Fitting a nanobody to the strands of a zinc ribbon protein

A surface built from β-strands poses a mixed chemical problem. Oily side chains that favor burial lie beside charged and polar groups that need new partners if they lose their water. Here that surface belongs to a ChsH2 rubredoxin-like zinc ribbon domain-containing protein from Nitrososphaerota, and the binder is a nanobody.

Target sequence: MNFESELAQGKFFIPECTVCEKIVWPPAEFCNNCMGTVSLKKGDFMGKILEYSVHNEAYFCIVEIENTFRIMAKISEKPHIGQDVKISKCGINNGNYFFQVN

Starting nanobody: EVQLVESGGGLVQPGGSLRLSCTASGMFLGIIAMGWYRQAPGNQRELAATIDSFGSTKYADSVKGRFTISRDKNTVYLQMNSLKPEDTAVYYCHLRVFGRSSKSVDYWGQGTQVTVSS

Predicted structure:
């Protein structure tokens, strides 16, 4: 399982335990619930905006993915709390994950 | 809690260079932006430079072309070249994060004196 390698290529896959099917976040090789192996799940994952903030006319938000874990993301238009979003872009910048949603 | 550790200030002659650094540590969900604000005696605190989590930068007009902001993980750097007496000020590291409650929070460093004098 190589979450960061895929993320660096702009591919967002969710780590999921192959045994208990729980999402594993932060990404890890083994499930912290049952010690099963973790694999990357490809999909069209749903997010919900929990909070947002403005910096230099750009909007940054906390997004809850699949009602399970939270990421920080950028959004191009002013959001509202509770707004449904999907990841449109992702990667690694200077050692940090970045996400964009719309 | 969140802490900011600043370094790199001092006394320099006009035309000289200094490099400021600031490292953020502590518990937060994500860094929205880091940067430097400065305050000269008798003036209000003003933006010098800022960089967001996507690498987008903004500079005060008075420092464009002379100052360069950059970031490596939780450390922000301000390379200050061609320094002028007008750059003399206390430089405060600024950090904006989403805290553990998901609300955005601003943190400020203690301030680092930069003095440009012959």
């Amino acid at each position: 399982m190589n979450f960061e390698s895929e993320l660096a290529q702009g591919k967002f896959f969710i780590p999921e335990c192959t045994v208990c099917e729980k999402i594993v976040w932060p990404p890890a090789e083994f499930c912290n619930n049952c010690m099963g192996t973790v694999s990357l799940k490809k999909g069209d994952f749903m997010g919900k905006i929990l909070e947002y903030s403005v910096h230099n006319e750009a909007y940054f938000c906390i997004v809850e993915i699949e009602n399970t874990f939270r990421i920080m993301a950028k959004i191009s238009e002013k959001p509202h709390i509770g707004q449904d979003v999907k990841i449109s872009k992702c990667g690694i910048n200077n050692g940090n994950y970045f996400f964009q949603v719309n | 809690e969140v802490q900011l550790v600043e370094s790199g200030g001092g006394l320099v002659q006009p035309g000289g260079s200094l490099r400021l650094s600031c490292t953020a540590s502590g518990m937060f969900l994500g860094i929205i932006a880091m940067g430097w604000y400065r305050q000269a005696p008798g003036n209000q605190r003003e933006l010098a430079a800022t960089i967001d989590s996507f690498g987008s930068t903004k500079y005060a007009d008075s420092v464009k072309g002379r100052f360069t902001i950059s970031r490596d993980k939780n450390t922000v750097y301000l390379q200050m070249n061609s320094l002028k007496p007008e750059d003399t000020a206390v430089y405060y590291c600024h950090l904006r994060v989403f805290g553990r409650s998901s609300k955005s929070v601003d943190y400020w460093g203690q301030g680092t004196q930069v003095t440009v004098s012959s």

All structures and binding outcomes here are computed predictions, and none comes from an experiment. Residues are numbered sequentially along each chain, without an antibody numbering scheme.

At the start, binder L29, I32 and A33 in the CDR1 loop meet target I62, F60 and H55, respectively. In CDR2, binder T50 hydrogen-bonds to target H55, and binder F54 rests against target F60, K74 and F98. CDR3 carries the binder's own F98, along with polar contacts from R96, S102, K103 and S104. Each round makes substitutions in the template, meaning the best design so far.

1. Problem: What does I31F/F54M do in CDR1 and CDR2? Solution: Predicted affinity falls, and the template stays. Binder position 31 only grazes target M72 with either side chain. Methionine at 54 keeps target K74 and F98 but trades F60 for Q100. The contacts do not reveal which substitution is responsible.

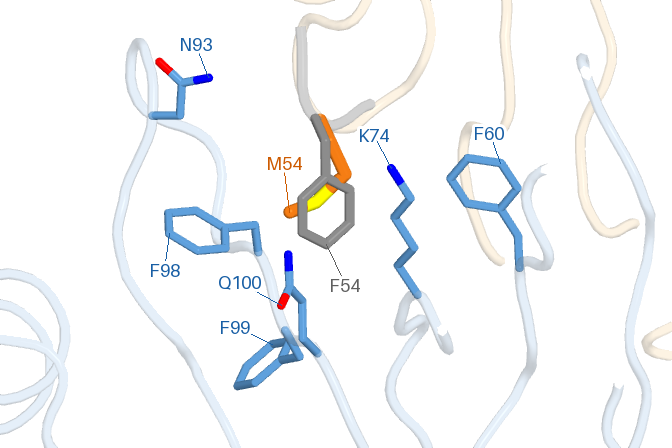
F54M near target F60, K74, F98 and Q100, with the old side chain gray, the new one orange and target residues blue. These views use one predicted model apiece and draw its polar contacts as dashes; only those that persist from model to model count as bonds in the text.

2. Problem: How does S104I fare in CDR3? Solution: It lowers predicted affinity and is dropped. Serine hydrogen-bonds to target S53, whereas isoleucine can only lean against it. The salt bridge from binder K103 to target E51 also disappears. Losing these polar contacts plausibly outweighs the added packing.

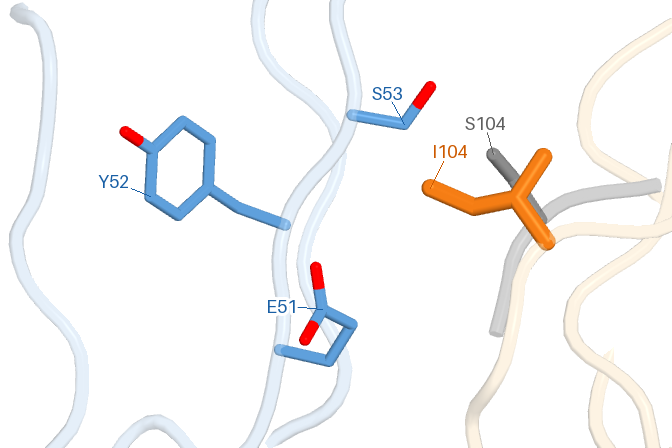
S104I beside target E51, Y52 and S53.

3. Problem: What about S104Q at the same position? Solution: Predicted affinity holds about level, so serine stays. Glutamine's amide preserves the hydrogen bond to target S53, suggesting that polarity matters more here than length.

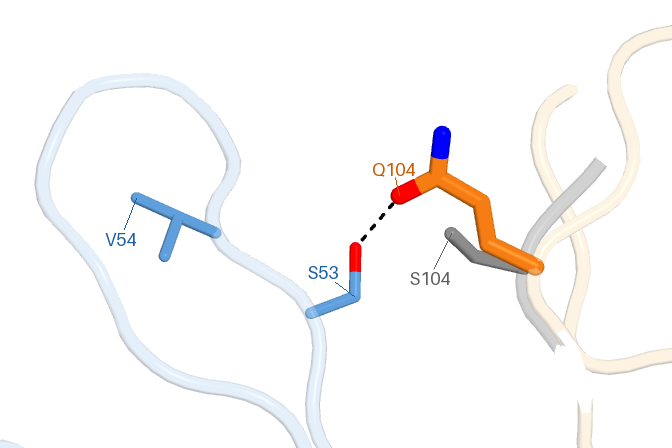
S104Q with target S53 and V54.

4. Problem: What follows from R96L/S104R, both in CDR3? Solution: Predicted affinity hardly moves, and neither is kept. Leucine gives up the hydrogen bond to the target V54 backbone and lies against H55. The new arginine at 104 bonds to both that backbone and target S53, so the same target residues still have polar partners.

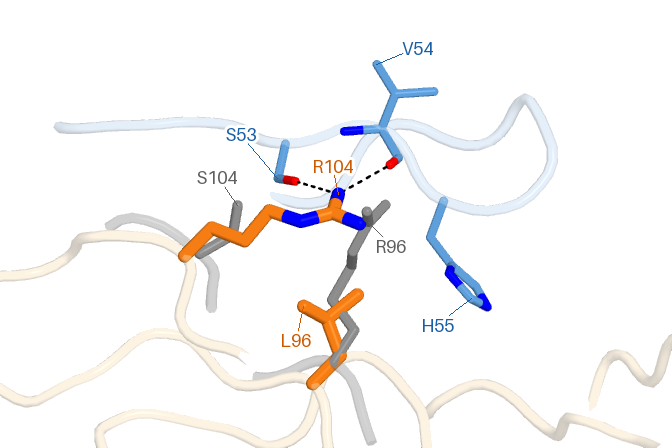
R96L/S104R alongside target S53, V54 and H55.

5. Problem: Does I32V in CDR1 make a difference? Solution: Predicted affinity is essentially unchanged, as is the template. Valine is a carbon smaller but still reaches target F60, so the extra carbon seems dispensable.

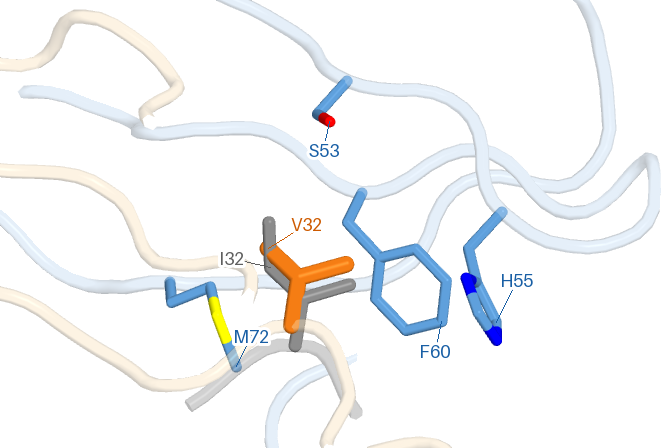
I32V near target H55, F60 and M72.

6. Problem: How does the design respond to F98V/S102M in CDR3? Solution: Predicted affinity falls, and the pair is discarded. Binder F98 spans target Y52, S53, F60, C61, I62 and M72, of which valine reaches only I62 and M72. Methionine at 102 adds contact with target L50 but loses serine's hydrogen bond to R70. The missing ring is a likely cause, though the pairing leaves this unproven.

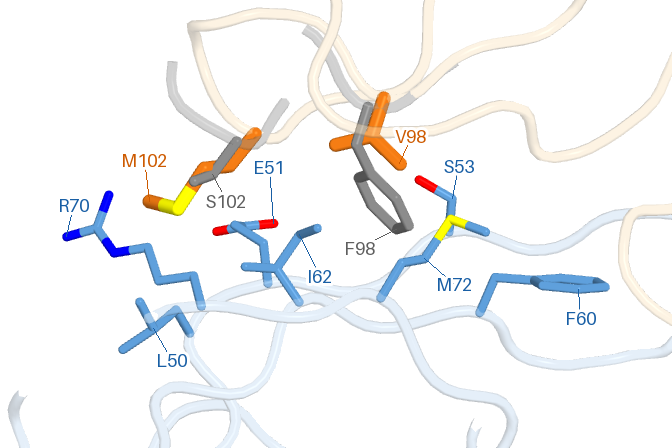
F98V/S102M among target L50, F60, I62, R70 and M72.

7. Problem: What comes of I31V/R96K, in CDR1 and CDR3? Solution: Predicted affinity stays about the same, and the template stands. Valine brushes target M72 as isoleucine does, while lysine retains arginine's positive charge and its hydrogen bond to the target V54 backbone.

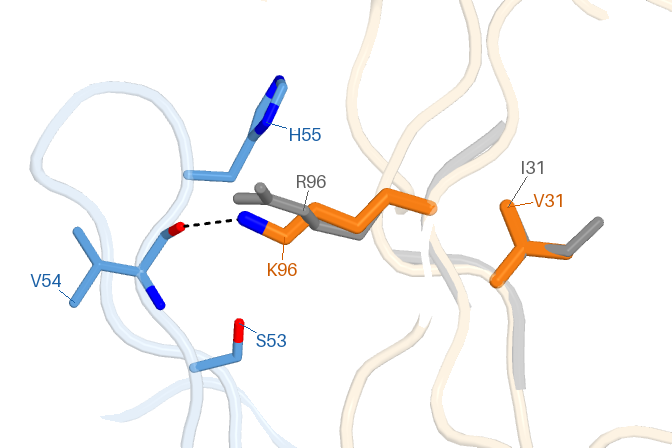
I31V/R96K with target S53, V54 and H55.

8. Problem: And L29N/R96G, in the same loops? Solution: Predicted affinity falls sharply, so both are rejected. Neither new residue keeps a stable hold on the target, removing the packing against I62 and the bond to the V54 backbone. Binder T50 also loses target H55. Lost hydrophobic contact at 29 and a more flexible CDR3 could each contribute.

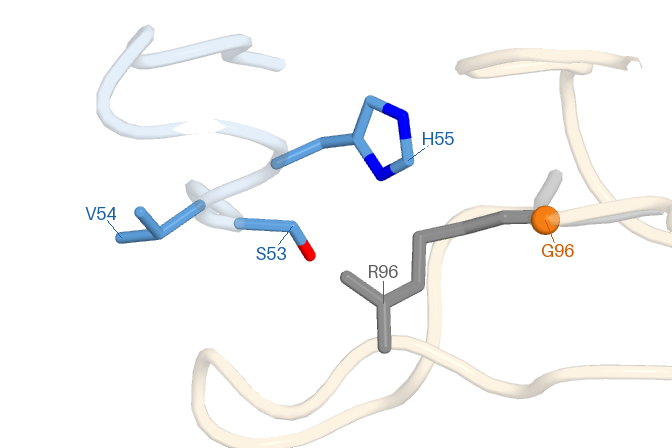
R96G beside target S53, V54 and H55.

9. Problem: What does R96L do alone? Solution: It leaves predicted affinity about level and is not adopted. Leucine again exchanges the bond to the target V54 backbone for contact with H55, this time without an arginine at binder 104 to compensate. That hydrogen bond therefore appears replaceable.

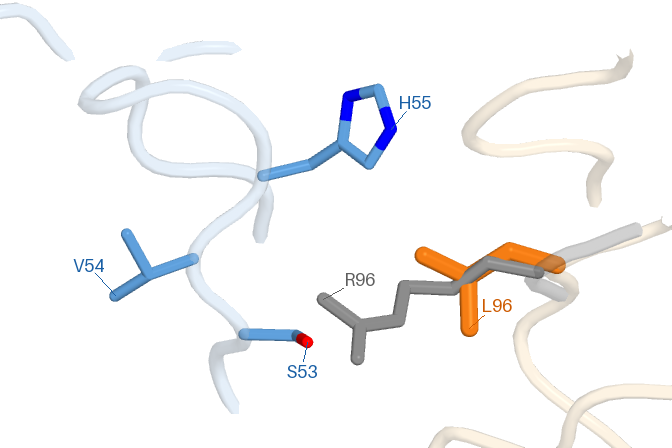
R96L next to target S53, V54 and H55.

10. Problem: Where does T50Y/F54R in CDR2 lead? Solution: Predicted affinity falls steeply, and the template is retained. Binder T50 ordinarily meets target H55, and binder F54 meets target F60, K74 and F98. The variant cannot be placed reliably, so its contacts are unknown. Crowding by tyrosine, or repulsion between arginine and target K74, is only conjecture.

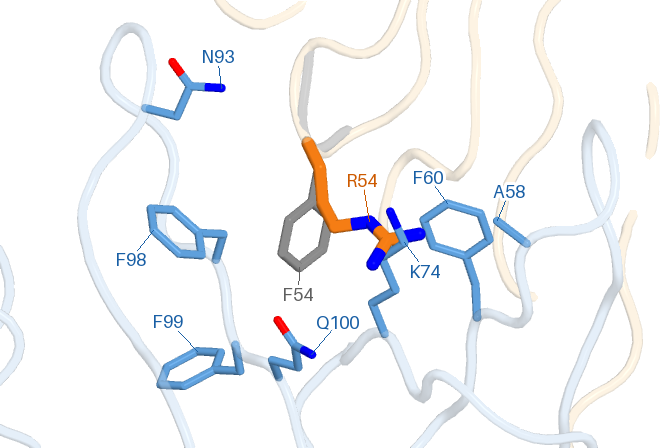
F54R laid onto the earlier design's pose, near target F60, K74 and F98.

11. Problem: What is the effect of L29F/S102F, in CDR1 and CDR3? Solution: Predicted affinity rises, and this becomes the template. Where leucine meets target I62, binder F29 also reaches R70, I71 and M72. Binder F102 loses target E51 and the hydrogen bond to R70, but lies against I62 and R70. The rings may cover this patch more fully, since even arginine offers a flat face and a hydrocarbon stem. Their separate contributions are unknown.

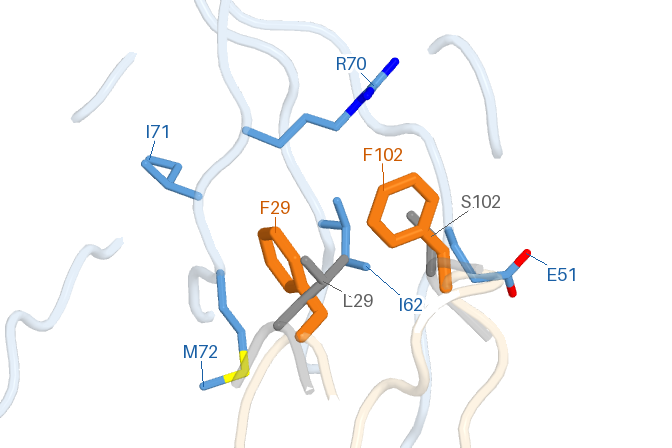
L29F/S102F around target E51, I62, R70, I71 and M72.

12. Problem: How does F54I/F98L fare, in CDR2 and CDR3? Solution: A large fall in predicted affinity rules it out. Branched side chains replace the ring beside target K74 and the ring spanning target Y52, F60 and I62. No dependable arrangement emerges, so contacts cannot explain the result, although round 6 also casts suspicion on losing binder F98.

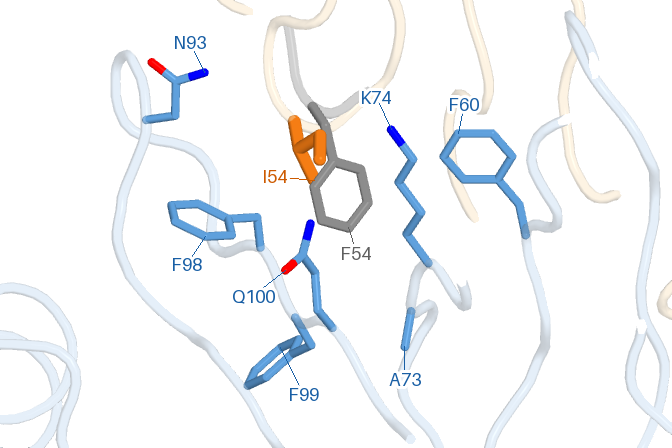
F54I near target F60, A73, K74, N93 and F98.

13. Problem: What happens with binder F98P alone? Solution: Predicted affinity falls a long way, and phenylalanine stays. The modelled complex is again too uncertain to read. Proline lacks the broad aromatic face and also restricts the backbone, so lost packing or a distorted CDR3 could be responsible.

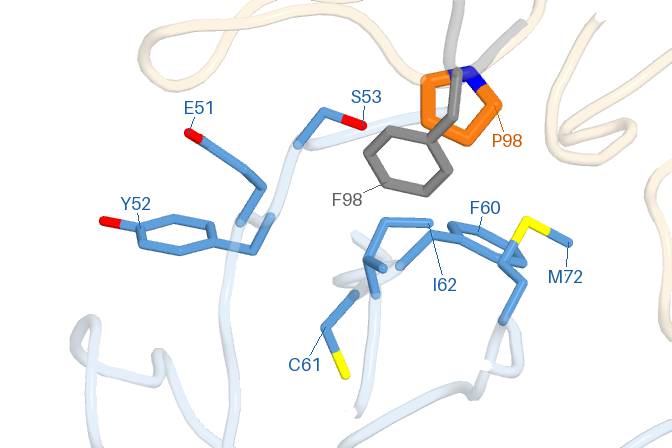
F98P with target Y52, S53, F60, C61, I62 and M72.

14. Problem: What does F54M in CDR2 do by itself? Solution: Predicted affinity shows little change, and the template remains. Methionine loses target F60, A73 and F99 but keeps K74, F98 and a backbone hydrogen bond to N93. In this template, the ring at 54 appears unnecessary despite its broad contact.

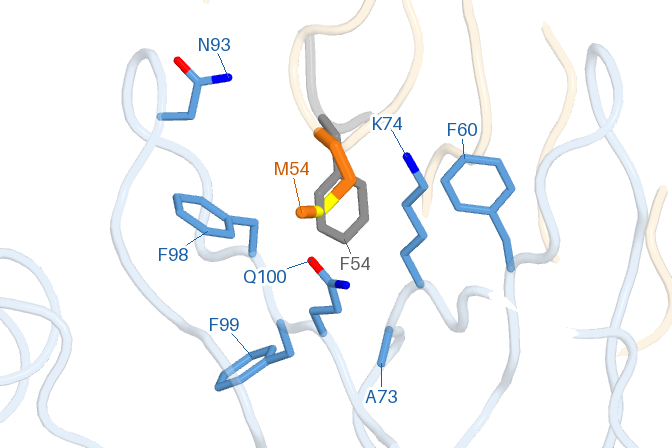
F54M among target F60, A73, K74, N93, F98 and F99.

15. Problem: What results from G30T/R96F, in CDR1 and CDR3? Solution: Predicted affinity rises, and both enter the template. Threonine settles against target M72, where glycine has no lasting contact, while binder F29 lets go of that methionine. Binder R96 by now only skims target S53, V54 and H55, whereas phenylalanine packs against H55. Either new contact, or both, may supply the gain.

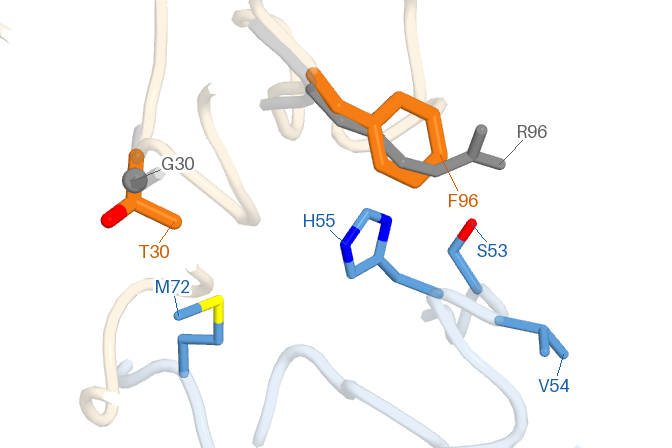
G30T/R96F with target S53, V54, H55 and M72.

16. Problem: How does F54S in CDR2 turn out? Solution: It raises predicted affinity and is kept. Serine gives up target F60, M72 and A73, retains K74, F98 and the backbone bond to N93, and adds a hydrogen bond to K74. Binder framework residues R71 and K73 gain contacts with the target loop at N94 and G95. A small hydroxyl side chain may suit the lysine and let the framework approach, outweighing losses such as the salt bridge from binder D52 to target K74.

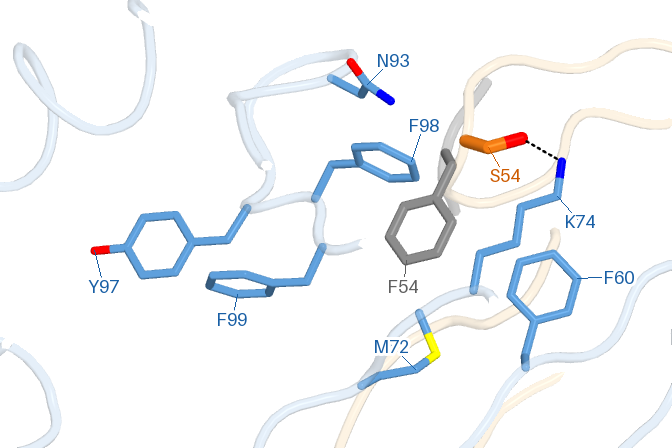
F54S beside target F60, M72, K74, N93 and F98.

The best design overall carries L29F/G30T/F54S/R96F/S102F, and its predicted affinity is far above the starting design's, with a confidently modelled interface.

Final nanobody: EVQLVESGGGLVQPGGSLRLSCTASGMFFTIIAMGWYRQAPGNQRELAATIDSSGSTKYADSVKGRFTISRDKNTVYLQMNSLKPEDTAVYYCHLFVFGRSFKSVDYWGQGTQVTVSS

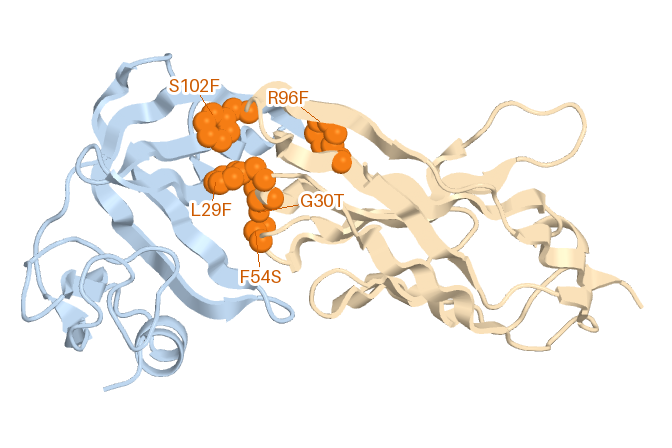
The whole final complex, with the target pale blue, the binder pale orange and side chains that differ from the start as orange spheres.

The predictions favor a binder that covers this target's strands with aromatic side chains. Binder F98 appears central, spreading across target F60, I62, M72 and their neighbors, and every variant that replaces it loses predicted affinity. Phenylalanines at binder 29 and 102 are favored as a pair over target I62 and R70. Binder T30 and F96 are likewise favored together, against target M72 and H55. At binder 32, either isoleucine or valine serves against target F60.

Elsewhere the predictions favor polar partners. Binder 54 does best as a small serine bonded to target K74, with the framework meeting the target loop around N94, and binder 104 calls for a side chain that can hydrogen-bond to target S53. They argue against removing the ring at binder 98, against a purely hydrocarbon side chain at 104, and against the combinations I31F/F54M, L29N/R96G and T50Y/F54R.